A tryptophan on a helix, surrounded by acidic side chains, was the landmark of this site on the HicB family antitoxin (type II toxin-antitoxin system) from a Chloroflexota bacterium. The binder was an antibody Fv.

Target sequence: MMEYKGYIAETEYDDIAKVYCGSVTNTAPCPIAIFHADHPEDMMREFQVSVDEYLDWCAEDGVEPVRPHTHTA

Starting binder: VH: EVQLVESGGALVQPGRSLRLSCAASGFTFSSYDMHWVRQAPGKGLEWVSGISSRRGRTGYADSVKGRFTISRDNAKNSLYLQVNSLRAEDTALYYCVKYRISPSEDTGQAYVSFYWGQGTLVTVSS VL: DIVMTQFPLSLPVTPGEPASISCRSSQSEGSEILSLLLDWYLQKPGQSPQLLIYLASFRASGVPDRFSGSGSGTDFTLKISRVEAEDVGVYYCMQTLPTRTFGQGTRLEIK

Predicted complex (target, then binder):
């Protein structure tokens, strides 16, 4: 589990594609970002880049970004 | 008005190289992932390569890896595809494609930007 | 690369009846994350492709609710609850990671 700017991501390894992949899990209706890397040590960087790219796209297009949801009981 | 204008296609012999170009206008080019998609005569669509809006992350279809190189120049609003070691199976109309889907807070909706150029023809023949 | 196989390749339909198109990824043990990255497109005669469904099940803006997408693992389905004349064209699925790969296309025609 990784966190950046309030967004939380989960990761897994895809044995067939032979890549580590991750997705943002605390947004609705769907992930704001899905990302991948060949090496696990690169996954935090790919997560941060993907979140920043999403936010940049939203600002450029005048679209309100999906906000991260907090986990509450 | 979004416009994507491809150029650089030609008739060439196998083993030769070309540089395909796409001039973009009508949108903030630096904000969008860009792609090359090709369609061989009488065939379906084949994604060839993509490049991210920033940081220059690239992807290639297996059929072109090691032979084709995608690049962009955000200052010139231009997308490029260097196509090396051309083969007969690379014969196709090559399209420049602008693509982005941005999730929104509304269920069942997304901002979608999806535009194709007219294509530039590459013919590889002995 | 992933191979995307569509079935059927040709789909004649009576107006008002349902239609279903299948797409199978060669990635039989792929991650749940990558299985979210499946789009459906329609290329109407003489037009460029338009997006119908993204992330396997979400309709793009302006797409009628008679179109729906579903899927799990390597198998994905596009359904049209009642086919209309304007639905004719070629339908493509596309998986978007690790590389983008189109299916062969399914030609829907009114019989």
């Amino acid at each position: 589990m990784m966190e950046y700017k309030g967004y939380i991501a989960e990761t897994e390894y895809d044995d067939i594609a032979k890549v580590y992949c991750g997705s943002v899990t605390n947004t609705a209706p769907c992930p704001i970002a899905i990302f991948h890397a060949d090496h696990p040590e690169d996954m935090m960087r790919e997560f941060q880049v993907s979140v920043d790219e999403y936010l940049d796209w939203c600002a450029e297009d005048g679209v309100e970004p999906v906000r991260p949801h907090t986990h509450t009981a | 008005e979004v416009q994507l204008v491809e150029s650089g296609g030609a008739l060439v012999q196998p083993g030769r190289s070309l540089r395909l170009s796409c001039a973009a206008s009508g949108f903030t080019f630096s904000s969008y992932d860009m792609h090359w998609v090709r369609q061989a005569p009488g065939k379906g669509l084949e994604w060839v390569s993509g490049i991210s809006s920033r940081r220059g992350r690239t992807g290639y279809a297996d059929s072109v890896k090691g032979r084709f190189t995608i690049s962009r120049d955000n200052a010139k609003n231009s997308l490029y595809l260097q196509v090396n070691s051309l083969r007969a199976e690379d014969t196709a109309l090559y399209y420049c494609v602008k693509y982005r889907i941005s999730p929104s807070e509304d269920t069942g909706q997304a901002y979608v930007s999806f535009y194709w150029g007219q294509g530039t023809l590459v013919t590889v023949s002995s | 690369d992933i191979v995307m196989t569509q079935f059927p390749l040709s789909l004649p339909v009576t107006p008002g009846e349902p239609a279903s198109i299948s797409c199978r990824s060669s990635q039989s043990e792929g991650s749940e994350i990558l299985s979210l990255l499946l789009d459906w497109y329609l290329q109407k005669p003489g037009q460029s492709p338009q997006l119908l469904i993204y992330l396997a099940s979400f309709r793009a803006s302006g797409v009628p609710d008679r179109f729906s997408g579903s899927g799990s693992g390597t198998d994905f389905t596009l359904k049209i609850s009642r086919v209309e004349a304007e639905d004719v064209g070629v339908y493509y699925c596309m998986q978007t990671l690790p590389t983008r790969t189109f299916g062969q296309g399914t030609r829907l025609e009114i019989k």

All structures were computed, and each effect came from comparing predicted interfaces, with nothing measured. H: and L: mark the binder's heavy and light chains, each numbered sequentially; unprefixed residues belong to the target. Each step was compared with the incumbent, the best design up to then.

## Step 1: H:Ser31

H:serine 31 to glycine removed a CDR-H1 hydroxyl that hydrogen-bonded to Glu60. According to the structural model, binding was essentially unaffected, and the incumbent stayed. Glycine bonded to Trp57 through its backbone, perhaps offsetting the loss.

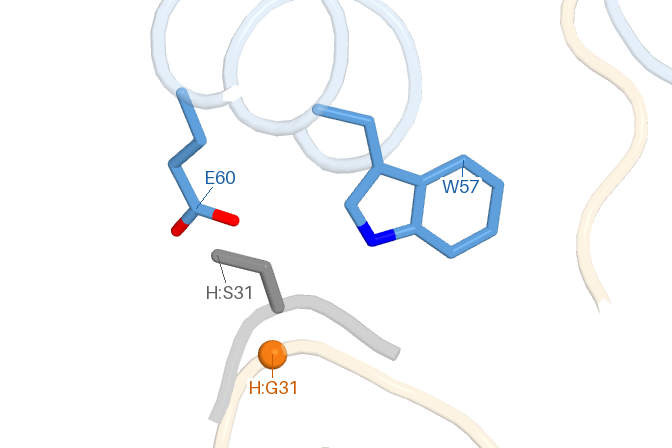
H:serine 31 to glycine near Trp57 and Glu60, with the old side chain gray, the new one orange and target residues blue. The close-ups each come from a single predicted structure, whose polar contacts are dashed; the discussion ignores those that don't recur across predictions.

## Step 2: H:Ser31, H:Arg100, H:Glu105

H:serine 31 to threonine came with two CDR-H3 replacements, H:arginine 100 to glutamate and H:glutamate 105 to aspartate. The serine had bonded to Glu60, the arginine lay against Trp57, and the glutamate grazed the loop from Glu64 to Arg67. Predicted binding stayed flat, and nothing was kept. Threonine found no lasting contact and aspartate remained peripheral. H:Glu100 still rested on Trp57, suggesting that this packing tolerated either charge.

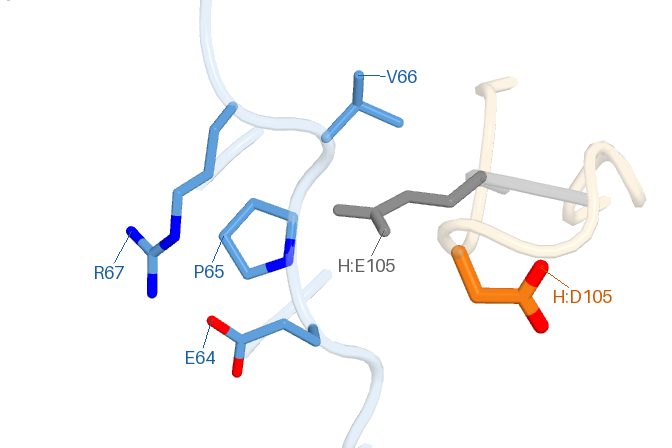
H:glutamate 105 to aspartate beside Glu64, Pro65, Val66 and Arg67.

## Step 3: H:Tyr32, H:Glu105, L:Gly30

This step combined H:tyrosine 32 to histidine, H:glutamate 105 to leucine and L:glycine 30 to tyrosine. The original tyrosine bonded to Asp61, the glutamate skimmed the Glu64 loop, and the glycine, in CDR-L1, had no stable partner. The modelled interaction was about as strong as before, so the incumbent stood. Leucine met Val66 and L:Tyr30 covered Ile16 and Ala17, but histidine lost the Asp61 bond. These changes may have cancelled.

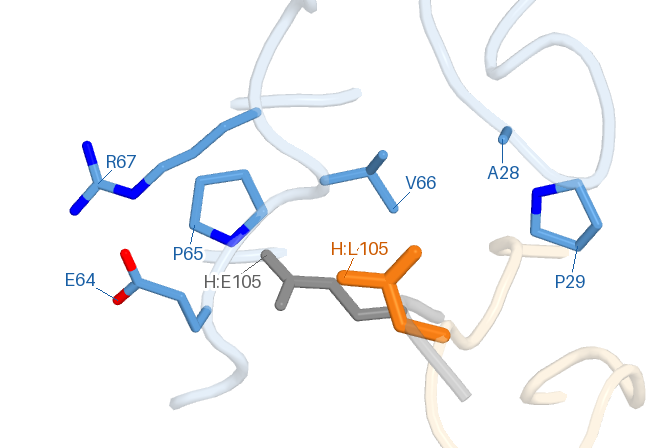
H:glutamate 105 to leucine near Pro29, Glu64, Val66 and Arg67.

## Step 4: L:Glu32

L:glutamate 32 to lysine reversed a charge in CDR-L1, at a residue whose backbone bonded to Glu12. The predicted hold on the target was tighter, and this became the incumbent. Lysine kept the backbone bond and formed no salt bridge. The likely benefit was longer-range, since a positive charge had replaced a negative one near Glu12 and Asp14.

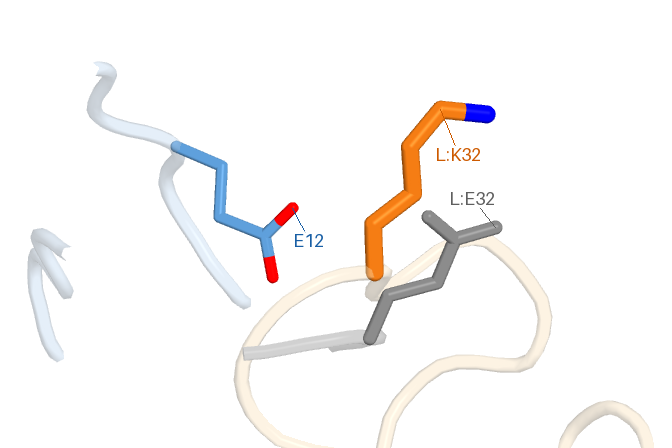
L:glutamate 32 to lysine beside Glu12.

## Step 5: H:Tyr111

H:tyrosine 111 to phenylalanine took the hydroxyl off a CDR-H3 ring that leaned on Trp57. Against the incumbent, the prediction was equivalent, and tyrosine stayed. The ring now lay against Asp61, and the hydroxyl seemed to have contributed little.

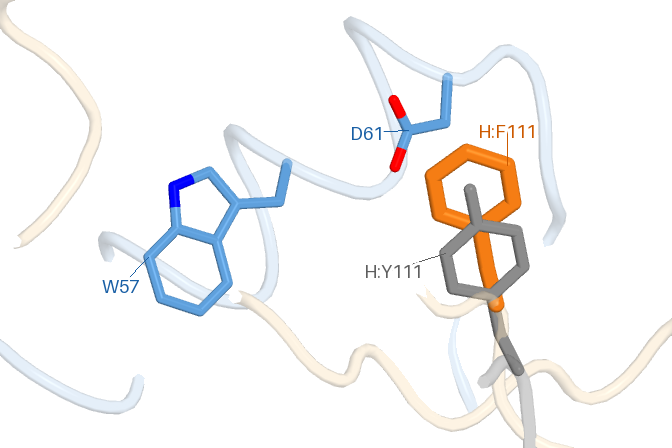
H:tyrosine 111 to phenylalanine near Trp57 and Asp61.

## Step 6: H:Ser102, L:Ser28

H:serine 102 to leucine was paired with L:serine 28 to asparagine. The first serine, in CDR-H3, touched Tyr54 and Trp57; the second, in CDR-L1, bonded to Asp14 and Asp15. According to the model, binding increased greatly, and both were carried forward.

Leucine reached beyond the aromatic rings to Cys58, Asp61 and Val63, while H:Arg100 gained a salt bridge to Asp61. Asparagine gave up the serine's bonds and only brushed Ile16. Filling a largely hydrophobic patch was a plausible explanation, although neither replacement was tested alone.

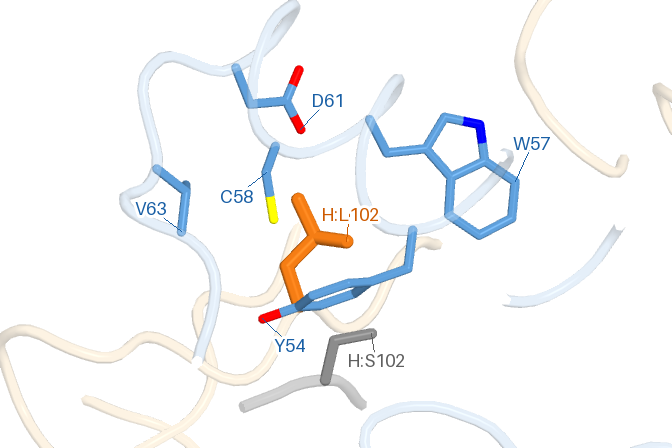
H:serine 102 to leucine among Tyr54, Trp57, Cys58, Asp61 and Val63.

## Step 7: H:Thr28, H:Arg54, H:Glu105

The replacements were H:threonine 28 to asparagine, H:arginine 54 to histidine and H:glutamate 105 to valine. The CDR-H1 threonine bonded to Glu60, the CDR-H2 arginine formed a salt bridge with Asp56, and the glutamate now formed one with Arg67. Predicted binding went down, and the set was dropped. Asparagine kept the Glu60 bond, but histidine and valine lost their predecessors' salt bridges, which probably accounted for the decline.

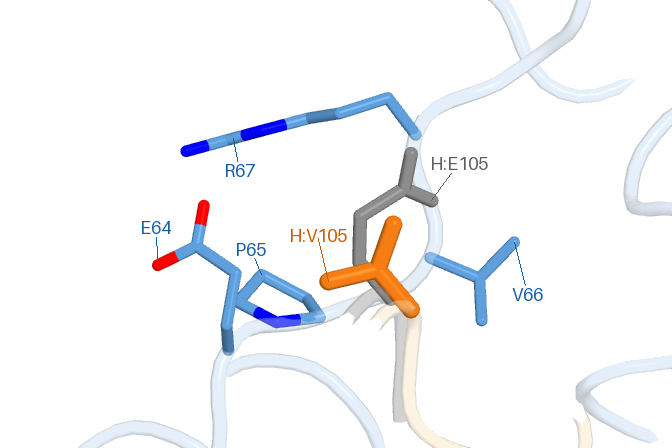
H:glutamate 105 to valine beside Glu64, Pro65, Val66 and Arg67.

## Step 8: H:Arg100, L:Ser31

H:arginine 100 to histidine accompanied L:serine 31 to lysine. The arginine lay on Trp57 and paired with Glu60 and Asp61; the serine bonded to Glu12 and Asp14. The computed interaction was largely undisturbed, and neither was kept. Histidine retained Trp57 and a hydrogen bond to Asp61. Lysine gained a salt bridge to Asp15, but CDR-L1 lost contacts with Glu12, so the result looked like an even trade.

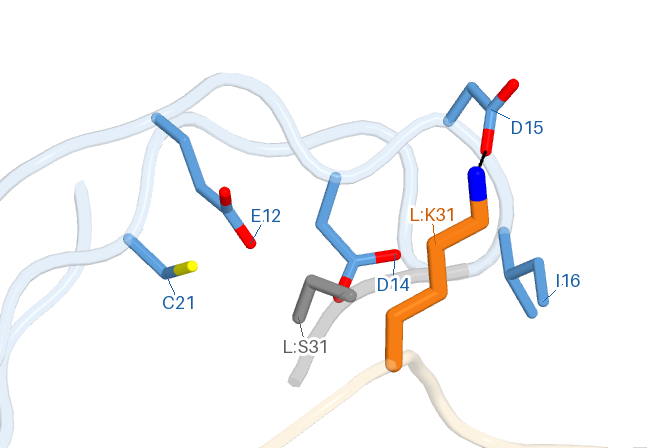
L:serine 31 to lysine near Glu12, Asp14, Asp15 and Ile16.

## Step 9: H:Gly108, L:Gly30

H:glycine 108 to proline, in CDR-H3, was combined with L:glycine 30 to asparagine. The first glycine just reached Pro29, and the second Asp14 and Ile16. The modelled hold was tighter, giving a new incumbent. Proline only grazed Pro29 and Cys30, and asparagine had no stable partner, so direct contacts did not explain the gain. Replacing flexible glycines may have steadied the loops.

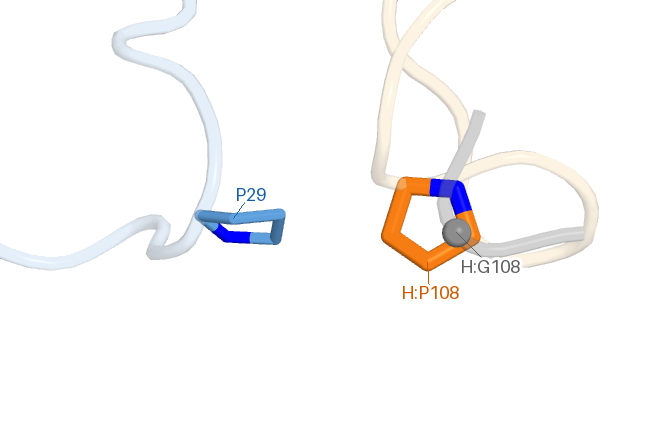
H:glycine 108 to proline near Pro29.

## Step 10: L:Leu34, L:Leu97

L:leucine 34 to threonine and L:leucine 97 to isoleucine altered CDR-L1 and CDR-L3. The first leucine rested on Asp14 and Cys21, the second on Ile34 and His36. The prediction was worse than for the incumbent, and both leucines stayed. Threonine kept Cys21 and bonded to Asp14, while isoleucine kept His36 but lost Ile34. The beta-branched side chains probably covered the target's strands less well.

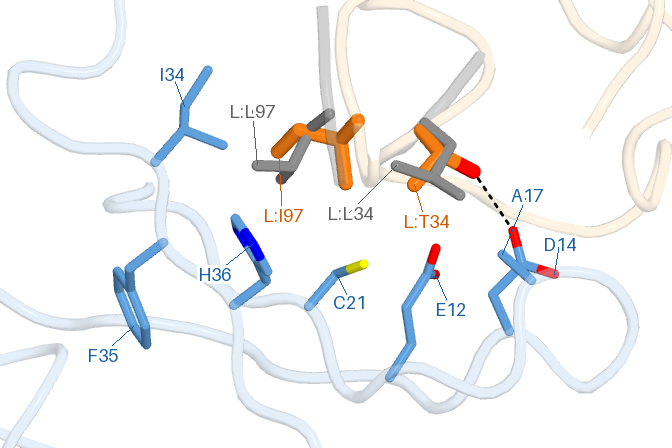
L:leucine 34 to threonine and L:leucine 97 to isoleucine near Asp14, Cys21, Ile34 and His36.

## Step 11: H:Arg57

H:arginine 57 to lysine changed a CDR-H2 residue that paired with Glu46, touched Val49 and sat near the like-charged Arg45. In the model, binding was essentially unaffected, and arginine stayed. Lysine preserved the Glu46 salt bridge, lay against His36 and bonded to its backbone. Either long, positive side chain apparently served.

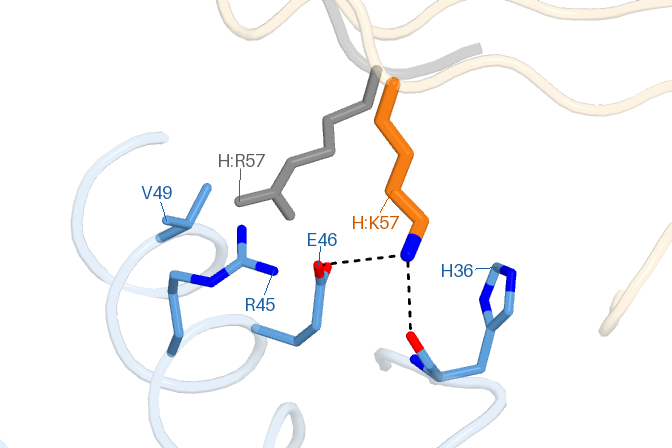
H:arginine 57 to lysine among His36, Arg45, Glu46 and Val49.

## Step 12: H:Thr28, H:Ser31, H:Ala110

This step joined H:threonine 28 to asparagine, H:serine 31 to threonine and H:alanine 110 to leucine. The threonine touched Glu60, the serine bonded to Glu60 and Trp57, and the CDR-H3 alanine grazed Cys30. Predicted binding went up, and all were carried forward.

H:Asn28 and H:Thr31 each bonded to Glu60 and pressed against it, while leucine stayed marginal. A closer fit around Glu60 may have helped. However, both CDR-H1 replacements had appeared in earlier sets that brought no gain, so their value possibly depended on context.

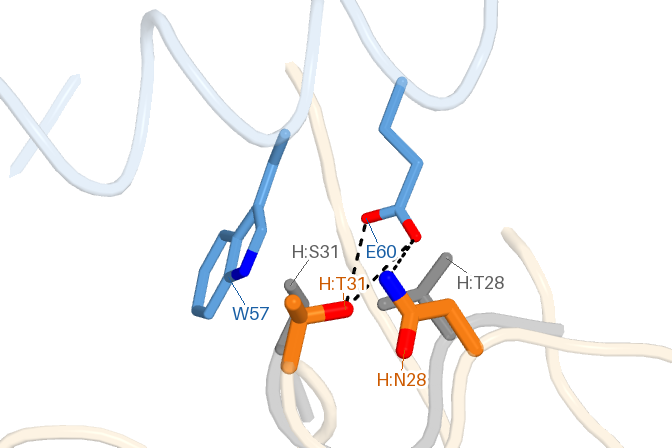
H:serine 31 to threonine and H:threonine 28 to asparagine near Trp57 and Glu60, with the old binder laid onto the new pose.

## Step 13: H:Leu102, L:Leu97

H:leucine 102 to serine was paired with L:leucine 97 to tyrosine. The first leucine spanned Tyr54, Trp57, Cys58, Asp61 and Val63; the second touched His36. The modelled interaction was severely undermined, and the pair was discarded. Serine reached only Tyr54 and Trp57, whereas tyrosine kept His36 and added Val19. Together with step 6, this pointed to the underfilled patch, though the bulky tyrosine could have contributed.

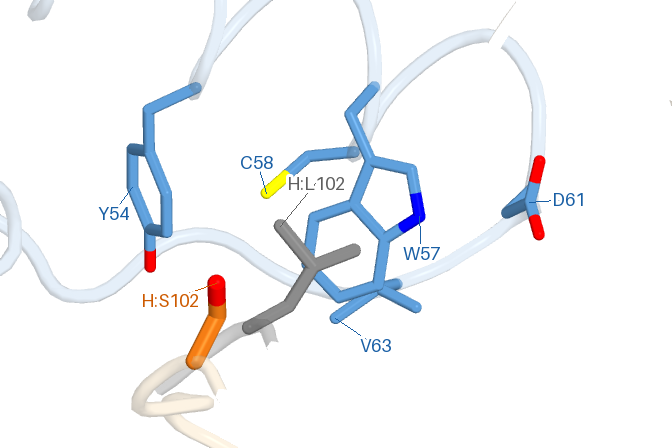
H:leucine 102 to serine among Tyr54, Trp57, Cys58, Asp61 and Val63.

## Step 14: H:Asn28, H:Ser104

H:asparagine 28 to leucine came with H:serine 104 to glycine. The asparagine bonded to Glu60, and the CDR-H3 serine to the backbone of Glu64. The predicted hold was much looser, and the incumbent stood. Leucine still touched Glu60 but could bond only through its backbone, and glycine lost the Glu64 bond. Either missing polar side chain could have been responsible.

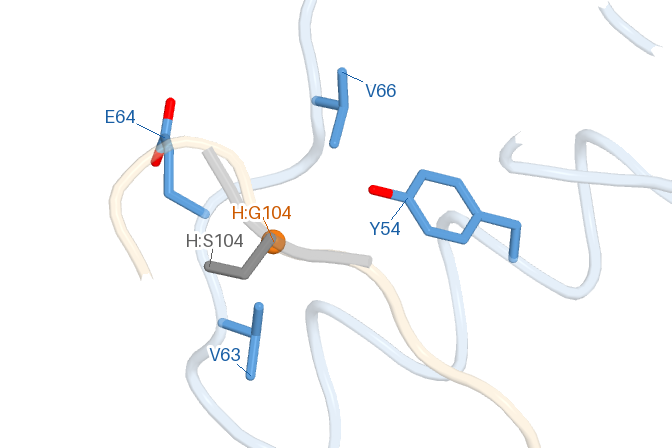
H:serine 104 to glycine near Tyr54, Val63, Glu64 and Val66.

## Step 15: H:Arg57

H:arginine 57 to valine replaced a side chain that now paired with Glu46, lay against His36 and bonded to its backbone. Against the incumbent, the prediction was far worse, and arginine stayed. Valine made no lasting contact, and the nearby salt bridge from H:Arg54 to Asp56 also disappeared. Since lysine had been tolerated, the position seemed to need reach and positive charge.

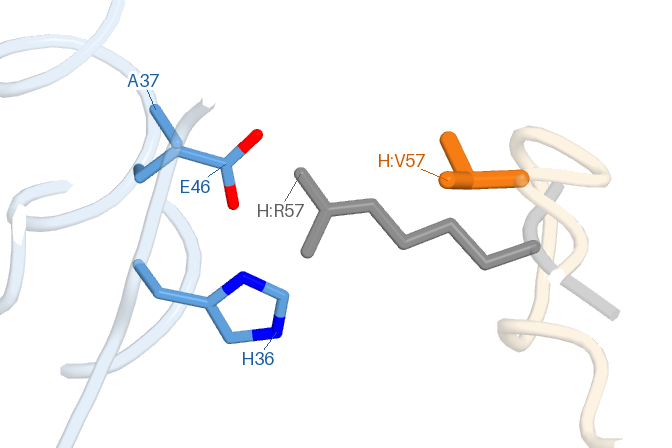
H:arginine 57 to valine near His36, Ala37 and Glu46.

## Step 16: H:Ser104, H:Leu110

The replacements were H:serine 104 to valine and H:leucine 110 to isoleucine. The serine bonded to the Glu64 backbone, and the leucine skimmed Cys30. According to the model, binding decreased sharply, and neither was kept. Valine settled against Val63 and isoleucine against Cys30, but the Glu64 bond vanished, as did the bonds from H:Asn28 and H:Thr31 to Glu60. Both sets lacking the H:Ser104 hydroxyl had fared badly, suggesting that it mattered, though neither isolated it.

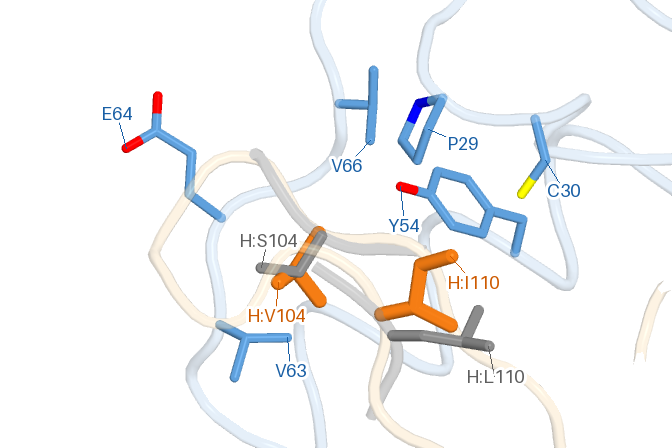
H:serine 104 to valine and H:leucine 110 to isoleucine near Cys30, Tyr54, Val63 and Glu64.

## Step 17: H:Asn28, L:Asn28

H:asparagine 28 to threonine and L:asparagine 28 to serine restored starting residues. The heavy-chain asparagine bonded to Glu60, while the light-chain one only brushed Ile16. Predicted binding fell steeply, and both asparagines stayed. Threonine had no lasting contact, and serine gained a backbone bond to Asp14. Losing Glu60 was a possible cause, but the light-chain replacement could not be ruled out.

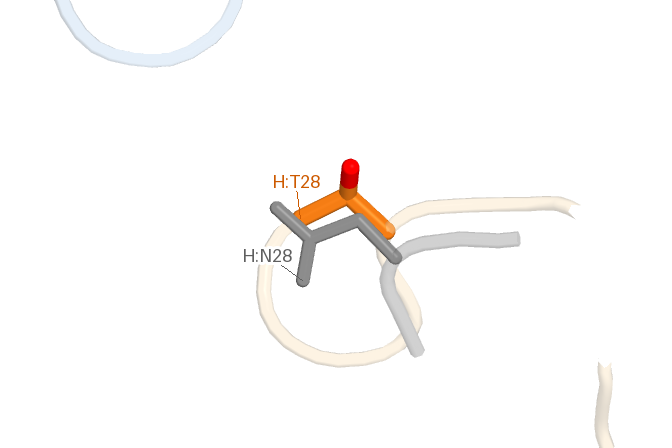
H:asparagine 28 to threonine, with the old binder laid onto the new pose and no target residue close enough to draw.

## Step 18: H:Thr31, L:Asn28

H:threonine 31 to serine was combined with L:asparagine 28 to serine. The threonine bonded to Trp57 and Glu60 and pressed on the latter; the asparagine grazed Ile16. The computed interaction was greatly weakened, and the incumbent stood.

H:Ser31 kept the bonds but lost the packing, L:Ser28 again bonded to Asp14, and H:Arg100 lost its salt bridge to Glu60. The light-chain replacement was shared with step 17, hinting that L:Asn28 mattered despite its sparse contacts, perhaps by shaping CDR-L1.

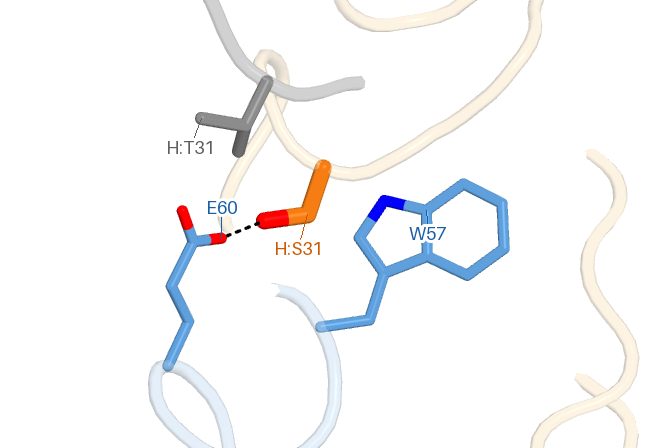
H:threonine 31 to serine beside Trp57 and Glu60.

## What the predictions favored

The best design came from step 12, carried the replacements of steps 4, 6, 9 and 12, and was predicted to bind far better than the starting Fv.

Final binder: VH: EVQLVESGGALVQPGRSLRLSCAASGFNFSTYDMHWVRQAPGKGLEWVSGISSRRGRTGYADSVKGRFTISRDNAKNSLYLQVNSLRAEDTALYYCVKYRILPSEDTPQLYVSFYWGQGTLVTVSS VL: DIVMTQFPLSLPVTPGEPASISCRSSQNENSKILSLLLDWYLQKPGQSPQLLIYLASFRASGVPDRFSGSGSGTDFTLKISRVEAEDVGVYYCMQTLPTRTFGQGTRLEIK

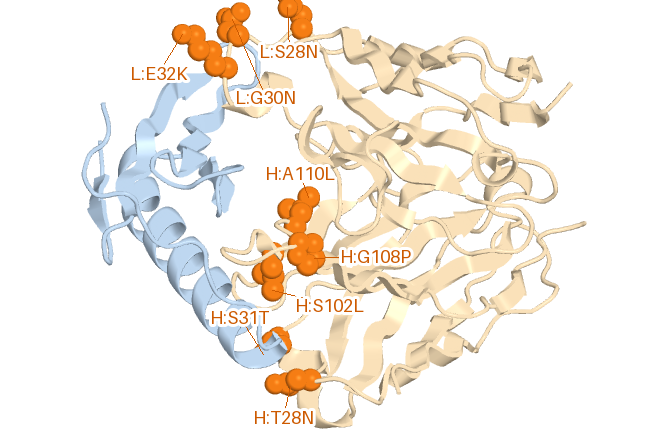
The final complex, with the target pale blue, the binder pale orange and side chains that differ from the start as orange spheres.

At the Tyr54 and Trp57 patch, the predictions favored a hydrophobic side chain large enough to reach Val63, as H:Leu102 did, with H:Pro103 alongside. Around it they favored polar partners: H:Asn28 and H:Thr31 for Glu60, H:Ser104 for the Glu64 backbone and H:Glu105 for Arg67. The acidic helix suited long, positive side chains, with H:Arg54 facing Asp56 and arginine or lysine at H:57 facing Glu46.

On the target's strands, the favored design placed L:Ile33, L:Leu34 and L:Leu97 over Cys21 and His36, with lysine preferred to glutamate at L:32 near Glu12. It also kept H:Pro108, L:Asn28 and L:Asn30, possibly for loop shape.

The predictions argued against a short, uncharged residue at H:57 and a negative charge at L:32. Less certainly, because these changes came in combination, they argued against shrinking H:Leu102, removing the H:Ser104 hydroxyl, restoring L:Ser28, or giving up salt bridges and hydrogen bonds for extra nonpolar contact.